A binder for this site must meet greasy and charged groups side by side, since its target, an EVE domain-containing protein from Cyanobacteriota, presents aromatic rings among acids, bases and exposed loop backbone. The binder is a nanobody, numbered sequentially along its chain, as is the target. All structures and binding outcomes here are computer predictions, not measurements.

Target: MAYWLLKSEPHVYSYADLERDRQTIWDGVNNNLALKYIRTMQPKDLALIYHTGDERRAIGIAEVISLPYVDPKLDDPKRAVVDVKAVRSLPQPVTLAQIKQDPDFEGFDLIRISRLSVVPVSEVHWQKILKLAEL

Starting nanobody: QVQLQESGGGLVEAGGSLRLSCLGSGLISSFRLVGWFRQAPGKEREFVASIRSRGGSTNYADSVKGRFTISRDNAKNTVYLQMSSLKPEDTAVYYCAGWTLGFDKVWGQGTQVTVSS

Round 1 introduces p.Leu27Met/p.Arg52His. In CDR1, Leu27 has no steady contact, while Arg52 in CDR2 hydrogen-bonds to the backbone of target His11 and Val12 and pairs with target Asp17. The result is a tighter predicted binder, and both mutations stay. Met27 reaches target Lys73, and His52 keeps only the His11 bond. Neither can be credited alone.

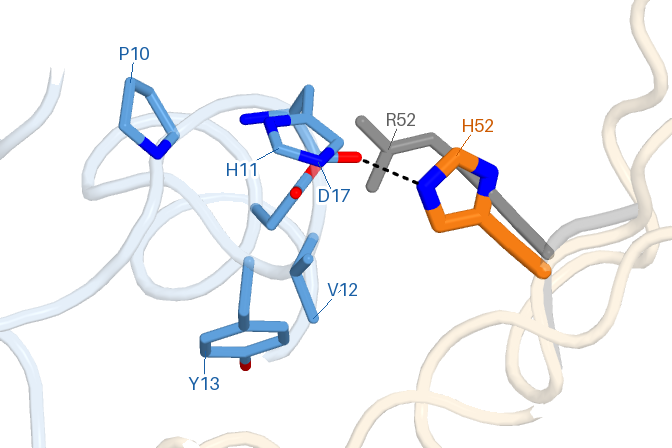
p.Arg52His near target His11, Val12 and Asp17, with the old side chain gray, the new one orange and target residues blue. These views use one predicted model apiece and draw its polar contacts as dashes; only those that persist from model to model count as bonds in the text.

Round 2 tries p.Leu101Ala in CDR3, where leucine rests against target Tyr13 and Trp26. Predicted binding worsens sharply, so leucine stays. No reliable placement emerges, probably because a methyl group cannot cover those rings.

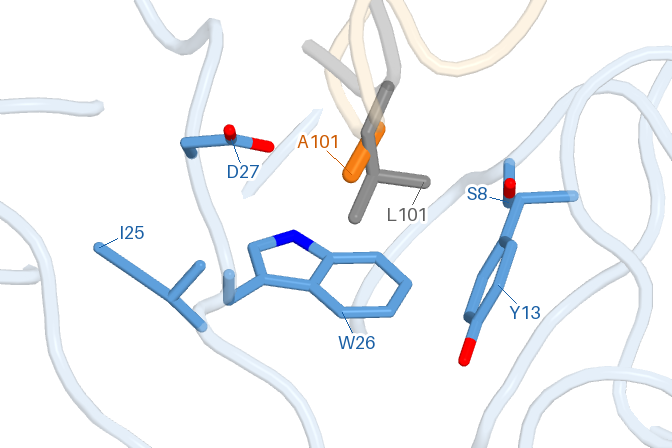
p.Leu101Ala beside target Tyr13 and Trp26.

Round 3 makes p.Thr100Pro, replacing a CDR3 residue that touches target Gly28 and hydrogen-bonds to its backbone. The variant is expected to be far less able to bind and is dropped. Its docking is uncertain; proline has no hydrogen-bond donor and may distort the loop.

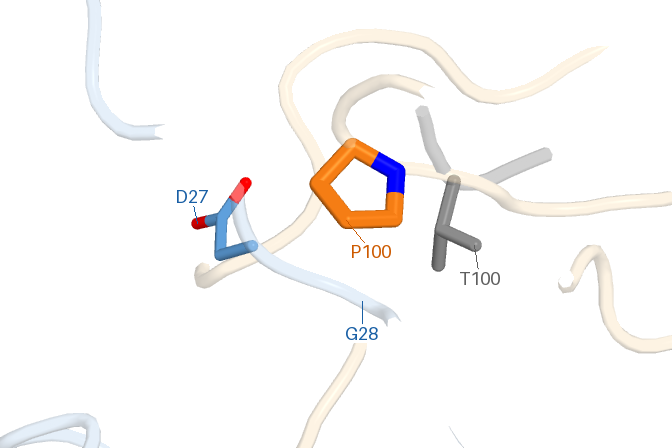
p.Thr100Pro beside target Asp27 and Gly28.

Round 4 tests p.His52Tyr, where histidine bonds to the backbone of target His11. This should make binding much weaker, so histidine remains. Tyrosine keeps the bond and adds contact with target His11 and Val12, which leaves the loss unexplained.

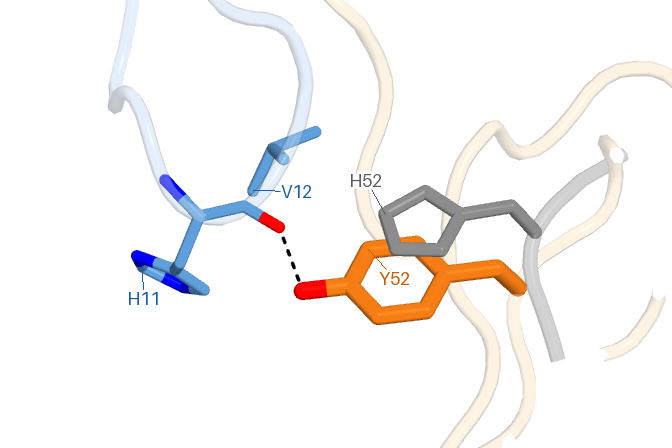
p.His52Tyr beside target His11 and Val12.

Round 5 brings p.Arg54Met/p.Asp104Asn. Arg54 in CDR2 forms a salt bridge with target Asp21, and Asp104 in CDR3 forms one with target Arg79. The pair renders the modelled binder less sticky and is set aside. Met54 finds no lasting partner and Asn104 only grazes the target, so losing either bridge, or both, may be responsible.

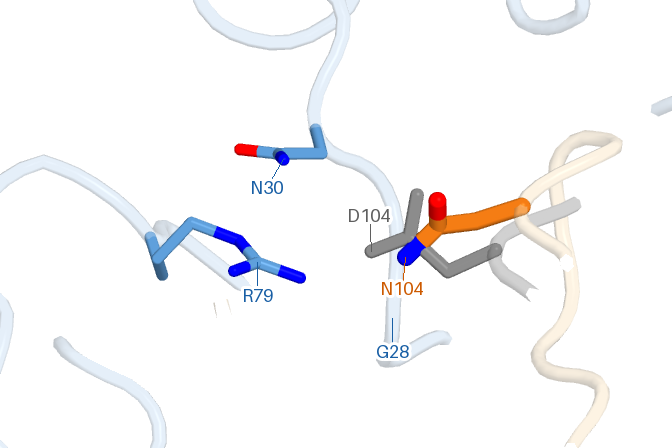
p.Asp104Asn near target Gly28, Asn30 and Arg79.

Round 6 evaluates p.His52Lys, again replacing the histidine bonded to target His11. The result is predicted to bind more tightly and becomes the best design so far. Lysine restores the salt bridge to target Asp17, which apparently outweighs the contacts that binder Thr100 and Gly102 lose.

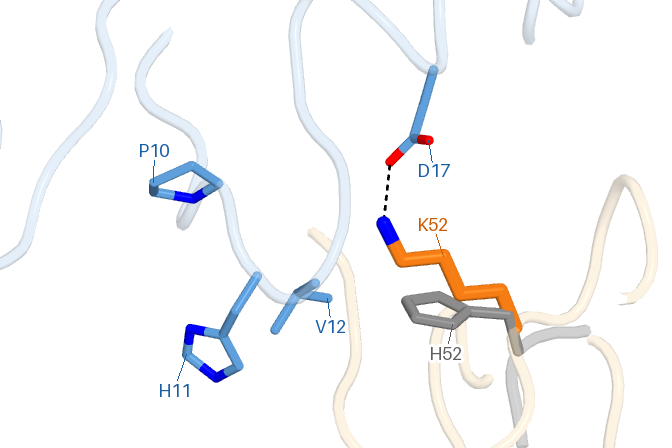
p.His52Lys near target His11 and Asp17.

Round 7 combines p.Leu101Ala/p.Phe103Gly. Leu101 covers target Tyr13 and Trp26, while Phe103, also in CDR3, lies against target Lys7, Ser8, Glu9, Thr52 and Ser117. The computed verdict is much worse, and neither is kept. With two large hydrophobic side chains gone, the loop probably lacks an anchor, and no convincing complex forms.

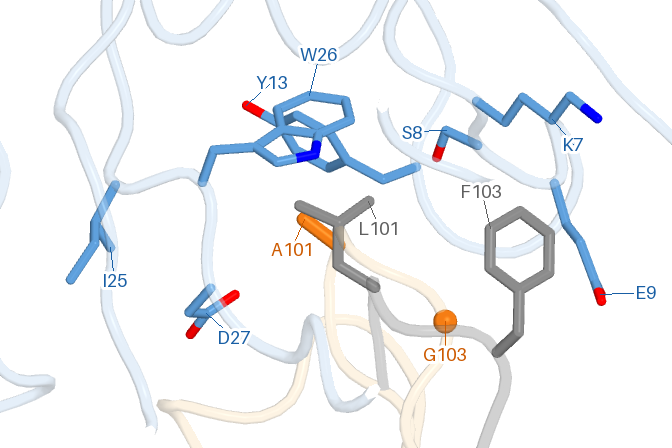
p.Leu101Ala/p.Phe103Gly near target Lys7, Glu9, Tyr13 and Trp26.

Round 8 makes p.Trp99Asp/p.Gly102Thr in CDR3. Trp99 contacts target Val12, and Gly102 skims target Asp27, Gly28 and Val29. The variant is thought to be far less able to bind and is discarded. Asp99 still meets Val12 and Thr102 meets Val29, but the binder shifts and its Phe103 loses target Ser8 and Glu9. A charge against valine or crowding at position 102 could be the cause.

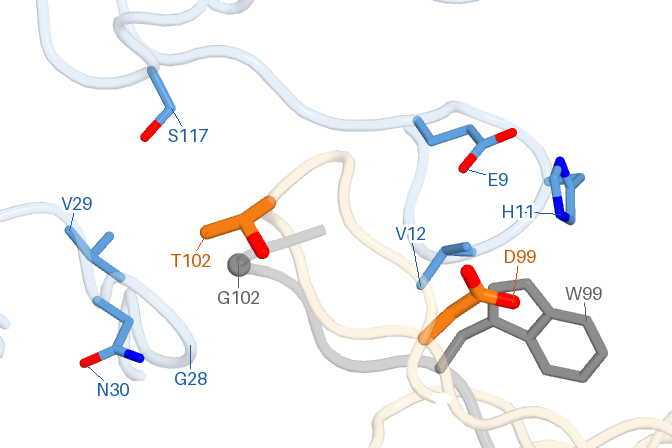
p.Trp99Asp/p.Gly102Thr near target Val12, Gly28 and Val29.

Round 9 applies p.Leu101Met/p.Gly102Leu/p.Phe103Leu, changing the leucine on the target's rings, the lightly touching glycine, and the phenylalanine by target Lys7 to Glu9. Binding should be much weaker, so all are dropped. No trustworthy arrangement is found, suggesting that this loop needs the right shape as well as hydrophobicity.

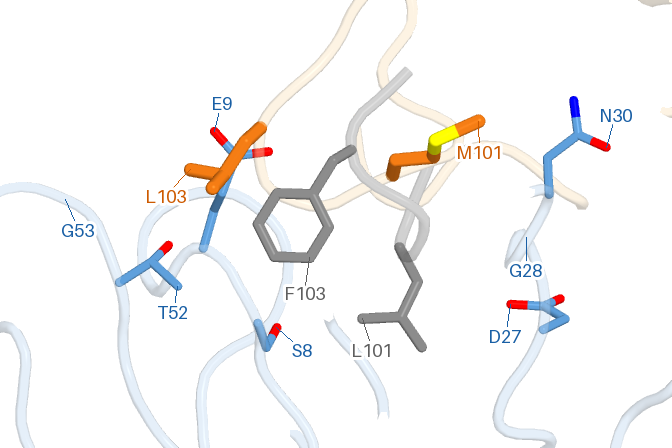
p.Leu101Met/p.Phe103Leu, laid onto the earlier design's pose, near target Ser8, Glu9 and Asp27.

Round 10 revisits p.Leu101Ala, now alongside binder Lys52, removing the leucine from target Tyr13 and Trp26. It renders the binder far less sticky in the prediction and is not retained. Alanine touches Trp26 and its backbone bonds to target Asp27, but Tyr13 is out of reach. New polar contacts nearby apparently cannot replace the missing bulk.

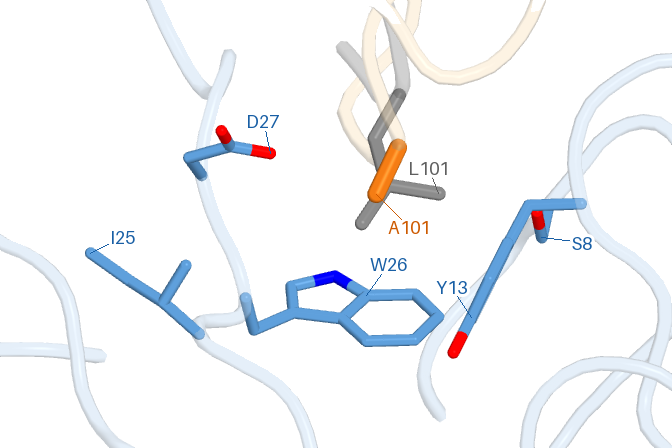
p.Leu101Ala near target Tyr13, Trp26 and Asp27.

Round 11 introduces p.Arg32Lys/p.Leu33Ala/p.Trp99Phe. All three old residues touch target Val12. Arg32, in CDR1, also meets target Tyr13, hydrogen-bonds to Thr24 and the Ile25 backbone, and pairs with Asp27. The result is a tighter predicted binder and the best design so far. Lys32 keeps both hydrogen bonds without the salt bridge, and Ala33 and Phe99 still touch Val12. Binder Lys52 gains target Pro10 and His11, while binder Met27 leaves target Lys73. Smaller side chains may let the surfaces settle together, though no mutation is isolated.

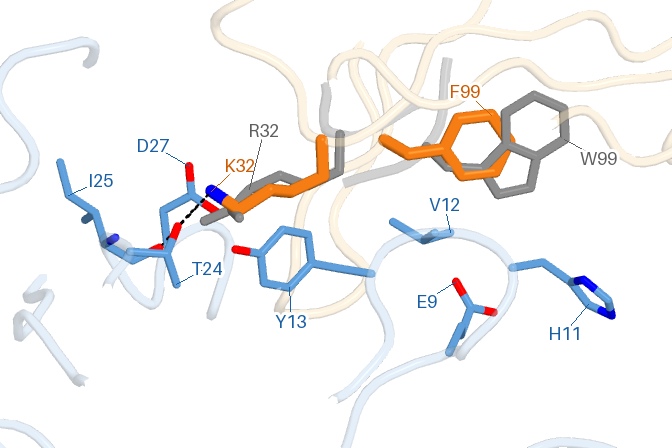
p.Arg32Lys/p.Trp99Phe near target Val12, Tyr13, Thr24 and Ile25.

Round 12 tests p.Leu101Asp. Leucine now bonds through its backbone to target Asp27, besides covering Tyr13 and Trp26. Predicted binding worsens greatly, so leucine stays. The binder docks differently, with Asp101 among target Val29, Asn30, Asn31 and Ser117. A carboxylate is probably unwelcome beside aromatic rings and another acid.

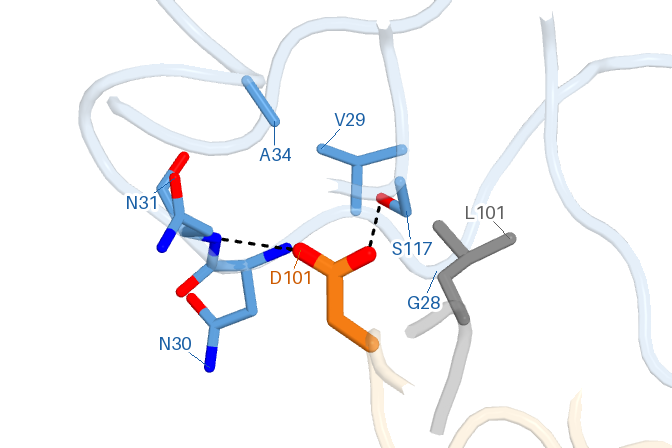
p.Leu101Asp, with the old binder laid onto the new pose, near target Val29, Asn30, Asn31 and Ser117.

Round 13 pairs p.Asn59Glu/p.Leu101Gln. Asn59 in CDR2 touches target His11, and Leu101 sits on the target's two rings. The variant is expected to be much less able to bind and is rejected. Both contacts survive, and Gln101 adds a hydrogen bond to target Ser8. Burying a polar amide may be costly, but Glu59 could also contribute.

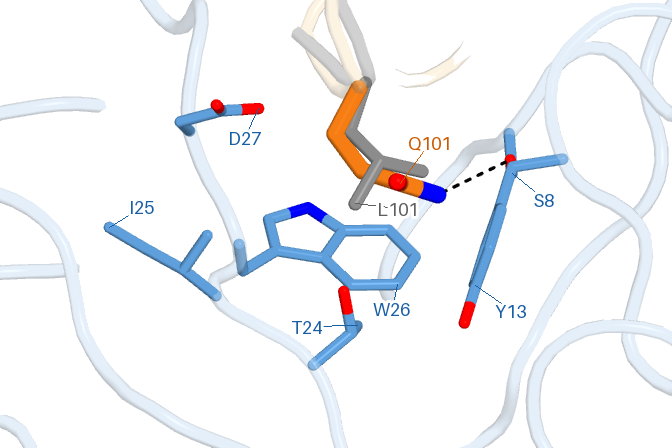
p.Leu101Gln near target Ser8, Tyr13 and Trp26.

Round 14 makes p.Ser30Lys/p.Arg54Tyr/p.Asp104Gly. Ser30 in CDR1 brushes target Asp27 and Lys73. Arg54 pairs with target Asp21 despite the nearby positive Arg20, and Asp104 meets target Gly28, Asn30 and Arg79. These mutations should weaken binding and are left behind. Tyr54 leans on Arg20, while Lys30 and Gly104 hardly engage. As in round 5, two salt bridges vanish together, a plausible cause.

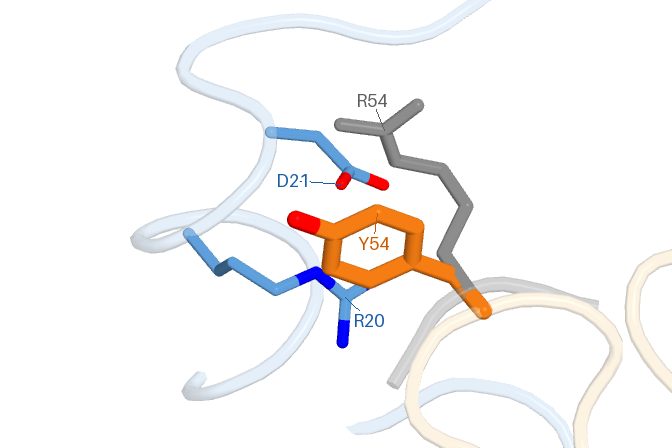
p.Arg54Tyr beside target Arg20 and Asp21.

Round 15 tries p.Lys52His/p.Leu101Lys. Lys52 runs along target Pro10 to Val12 and pairs with Asp17, while Leu101 covers target Tyr13 and Trp26. The modelled binder becomes far less sticky, and neither is adopted. It cannot be placed reliably. Histidine already trailed lysine at position 52, and a charge on the rings probably adds to the damage.

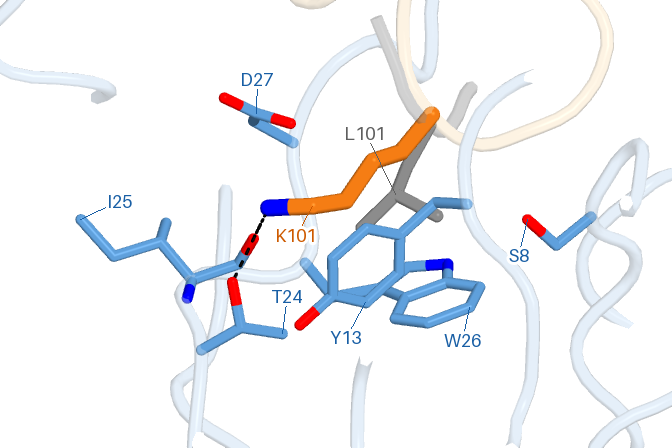
p.Leu101Lys near target Tyr13, Trp26 and Asp27.

Round 16 evaluates the reversion p.Lys32Arg, where lysine touches target Tyr13 and bonds to Thr24 and Ile25. The result is predicted to bind about as tightly as the best design so far, which stands. Arginine keeps those bonds and regains target Val12 and Asp27, while binder Leu101 loses its bond to Asp27. Either base seems adequate, hinting that round 11 owed its gain to the other mutations.

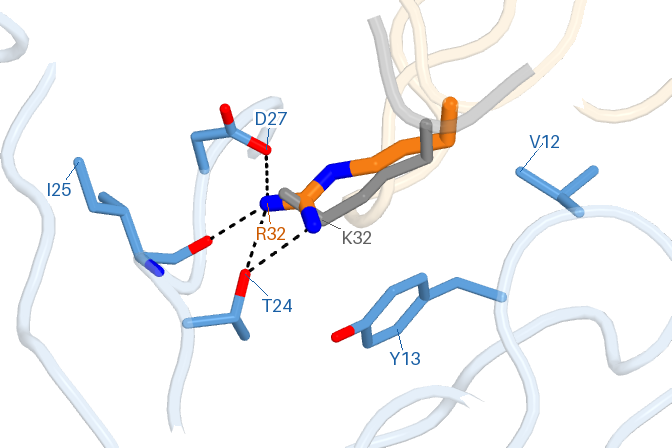
p.Lys32Arg near target Tyr13, Thr24, Ile25 and Asp27.

Round 17 tests p.Gly102Ala, where glycine shares a backbone hydrogen bond with target Asp27. Predicted binding holds roughly steady, and glycine is retained. Alanine preserves the bond and touches target Gly28 and Val29, so a methyl group seems to fit without helping.

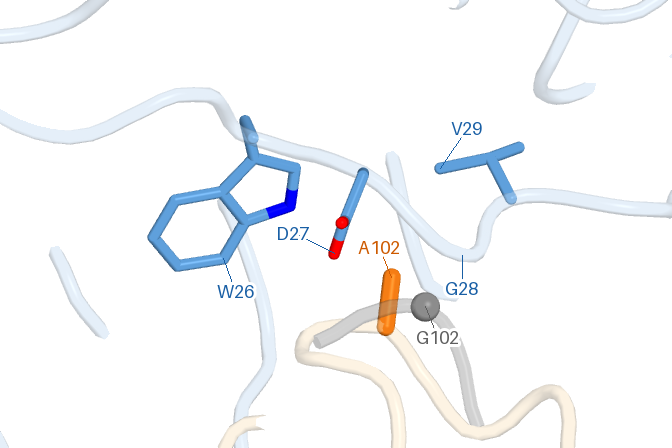
p.Gly102Ala beside target Asp27, Gly28 and Val29.

Round 18 combines p.Arg54Asn/p.Leu101Met/p.Phe103Gln. Arg54 pairs with target Asp21, Leu101 covers target Tyr13 and Trp26, and Phe103 lies against target Lys7 to Glu9 and Ser117. The variant is thought to be far less able to bind and is dropped. Asn54 trades the salt bridge for hydrogen bonds and Met101 keeps both rings, but Gln103 only skims target Gly28. The lost phenyl ring is a likely, though unproven, cause.

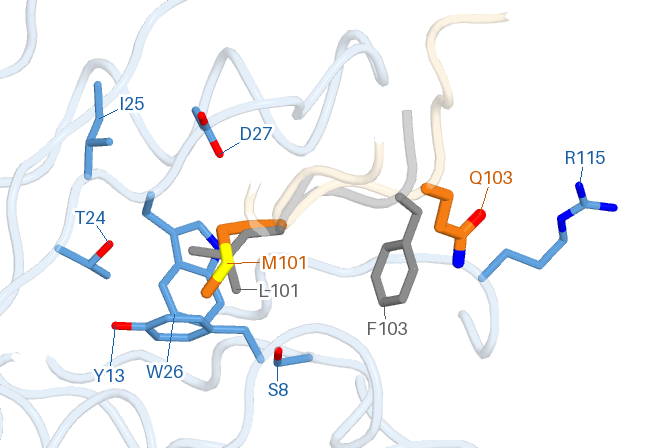
p.Leu101Met/p.Phe103Gln near target Ser8, Tyr13 and Trp26.

The best design overall comes from round 11 and carries p.Leu27Met/p.Arg32Lys/p.Leu33Ala/p.Arg52Lys/p.Trp99Phe. It has a confidently modelled interface and is predicted to bind far better than the starting nanobody.

Final nanobody: QVQLQESGGGLVEAGGSLRLSCLGSGMISSFKAVGWFRQAPGKEREFVASIKSRGGSTNYADSVKGRFTISRDNAKNTVYLQMSSLKPEDTAVYYCAGFTLGFDKVWGQGTQVTVSS

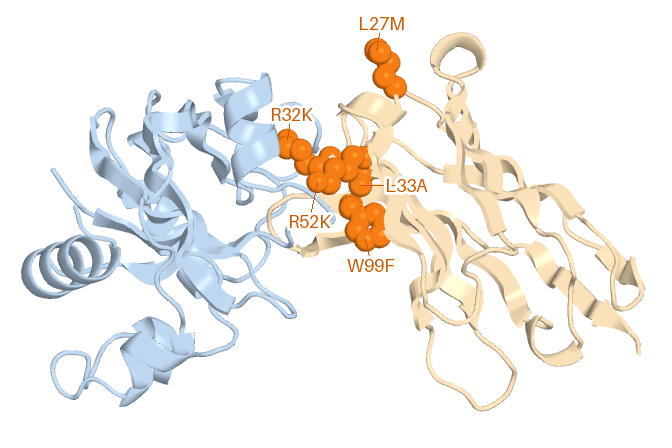
The final complex, with the target pale blue, the binder pale orange and side chains that differ from the start as orange spheres.

For this target, the predictions favor a hydrophobic CDR3 anchor surrounded by matched charges. Binder Leu101 belongs on target Tyr13 and Trp26, since every variant replacing it fares far worse. Phe103 against target Lys7 to Glu9 also looks important, though it never changes alone. Position 102 accepts glycine or alanine, whose backbone bonds to target Asp27.

Around this anchor, the predictions favor binder Lys52 reaching target Asp17, lysine or arginine at position 32 bonding to target Thr24 and Ile25, and nonpolar Ala33 and Phe99 against target Val12. They also support keeping the salt bridges from binder Arg54 to target Asp21 and binder Asp104 to target Arg79. They disfavor small, polar or charged residues at binder position 101, proline at 100 and tyrosine at 52, even where a replacement adds contacts.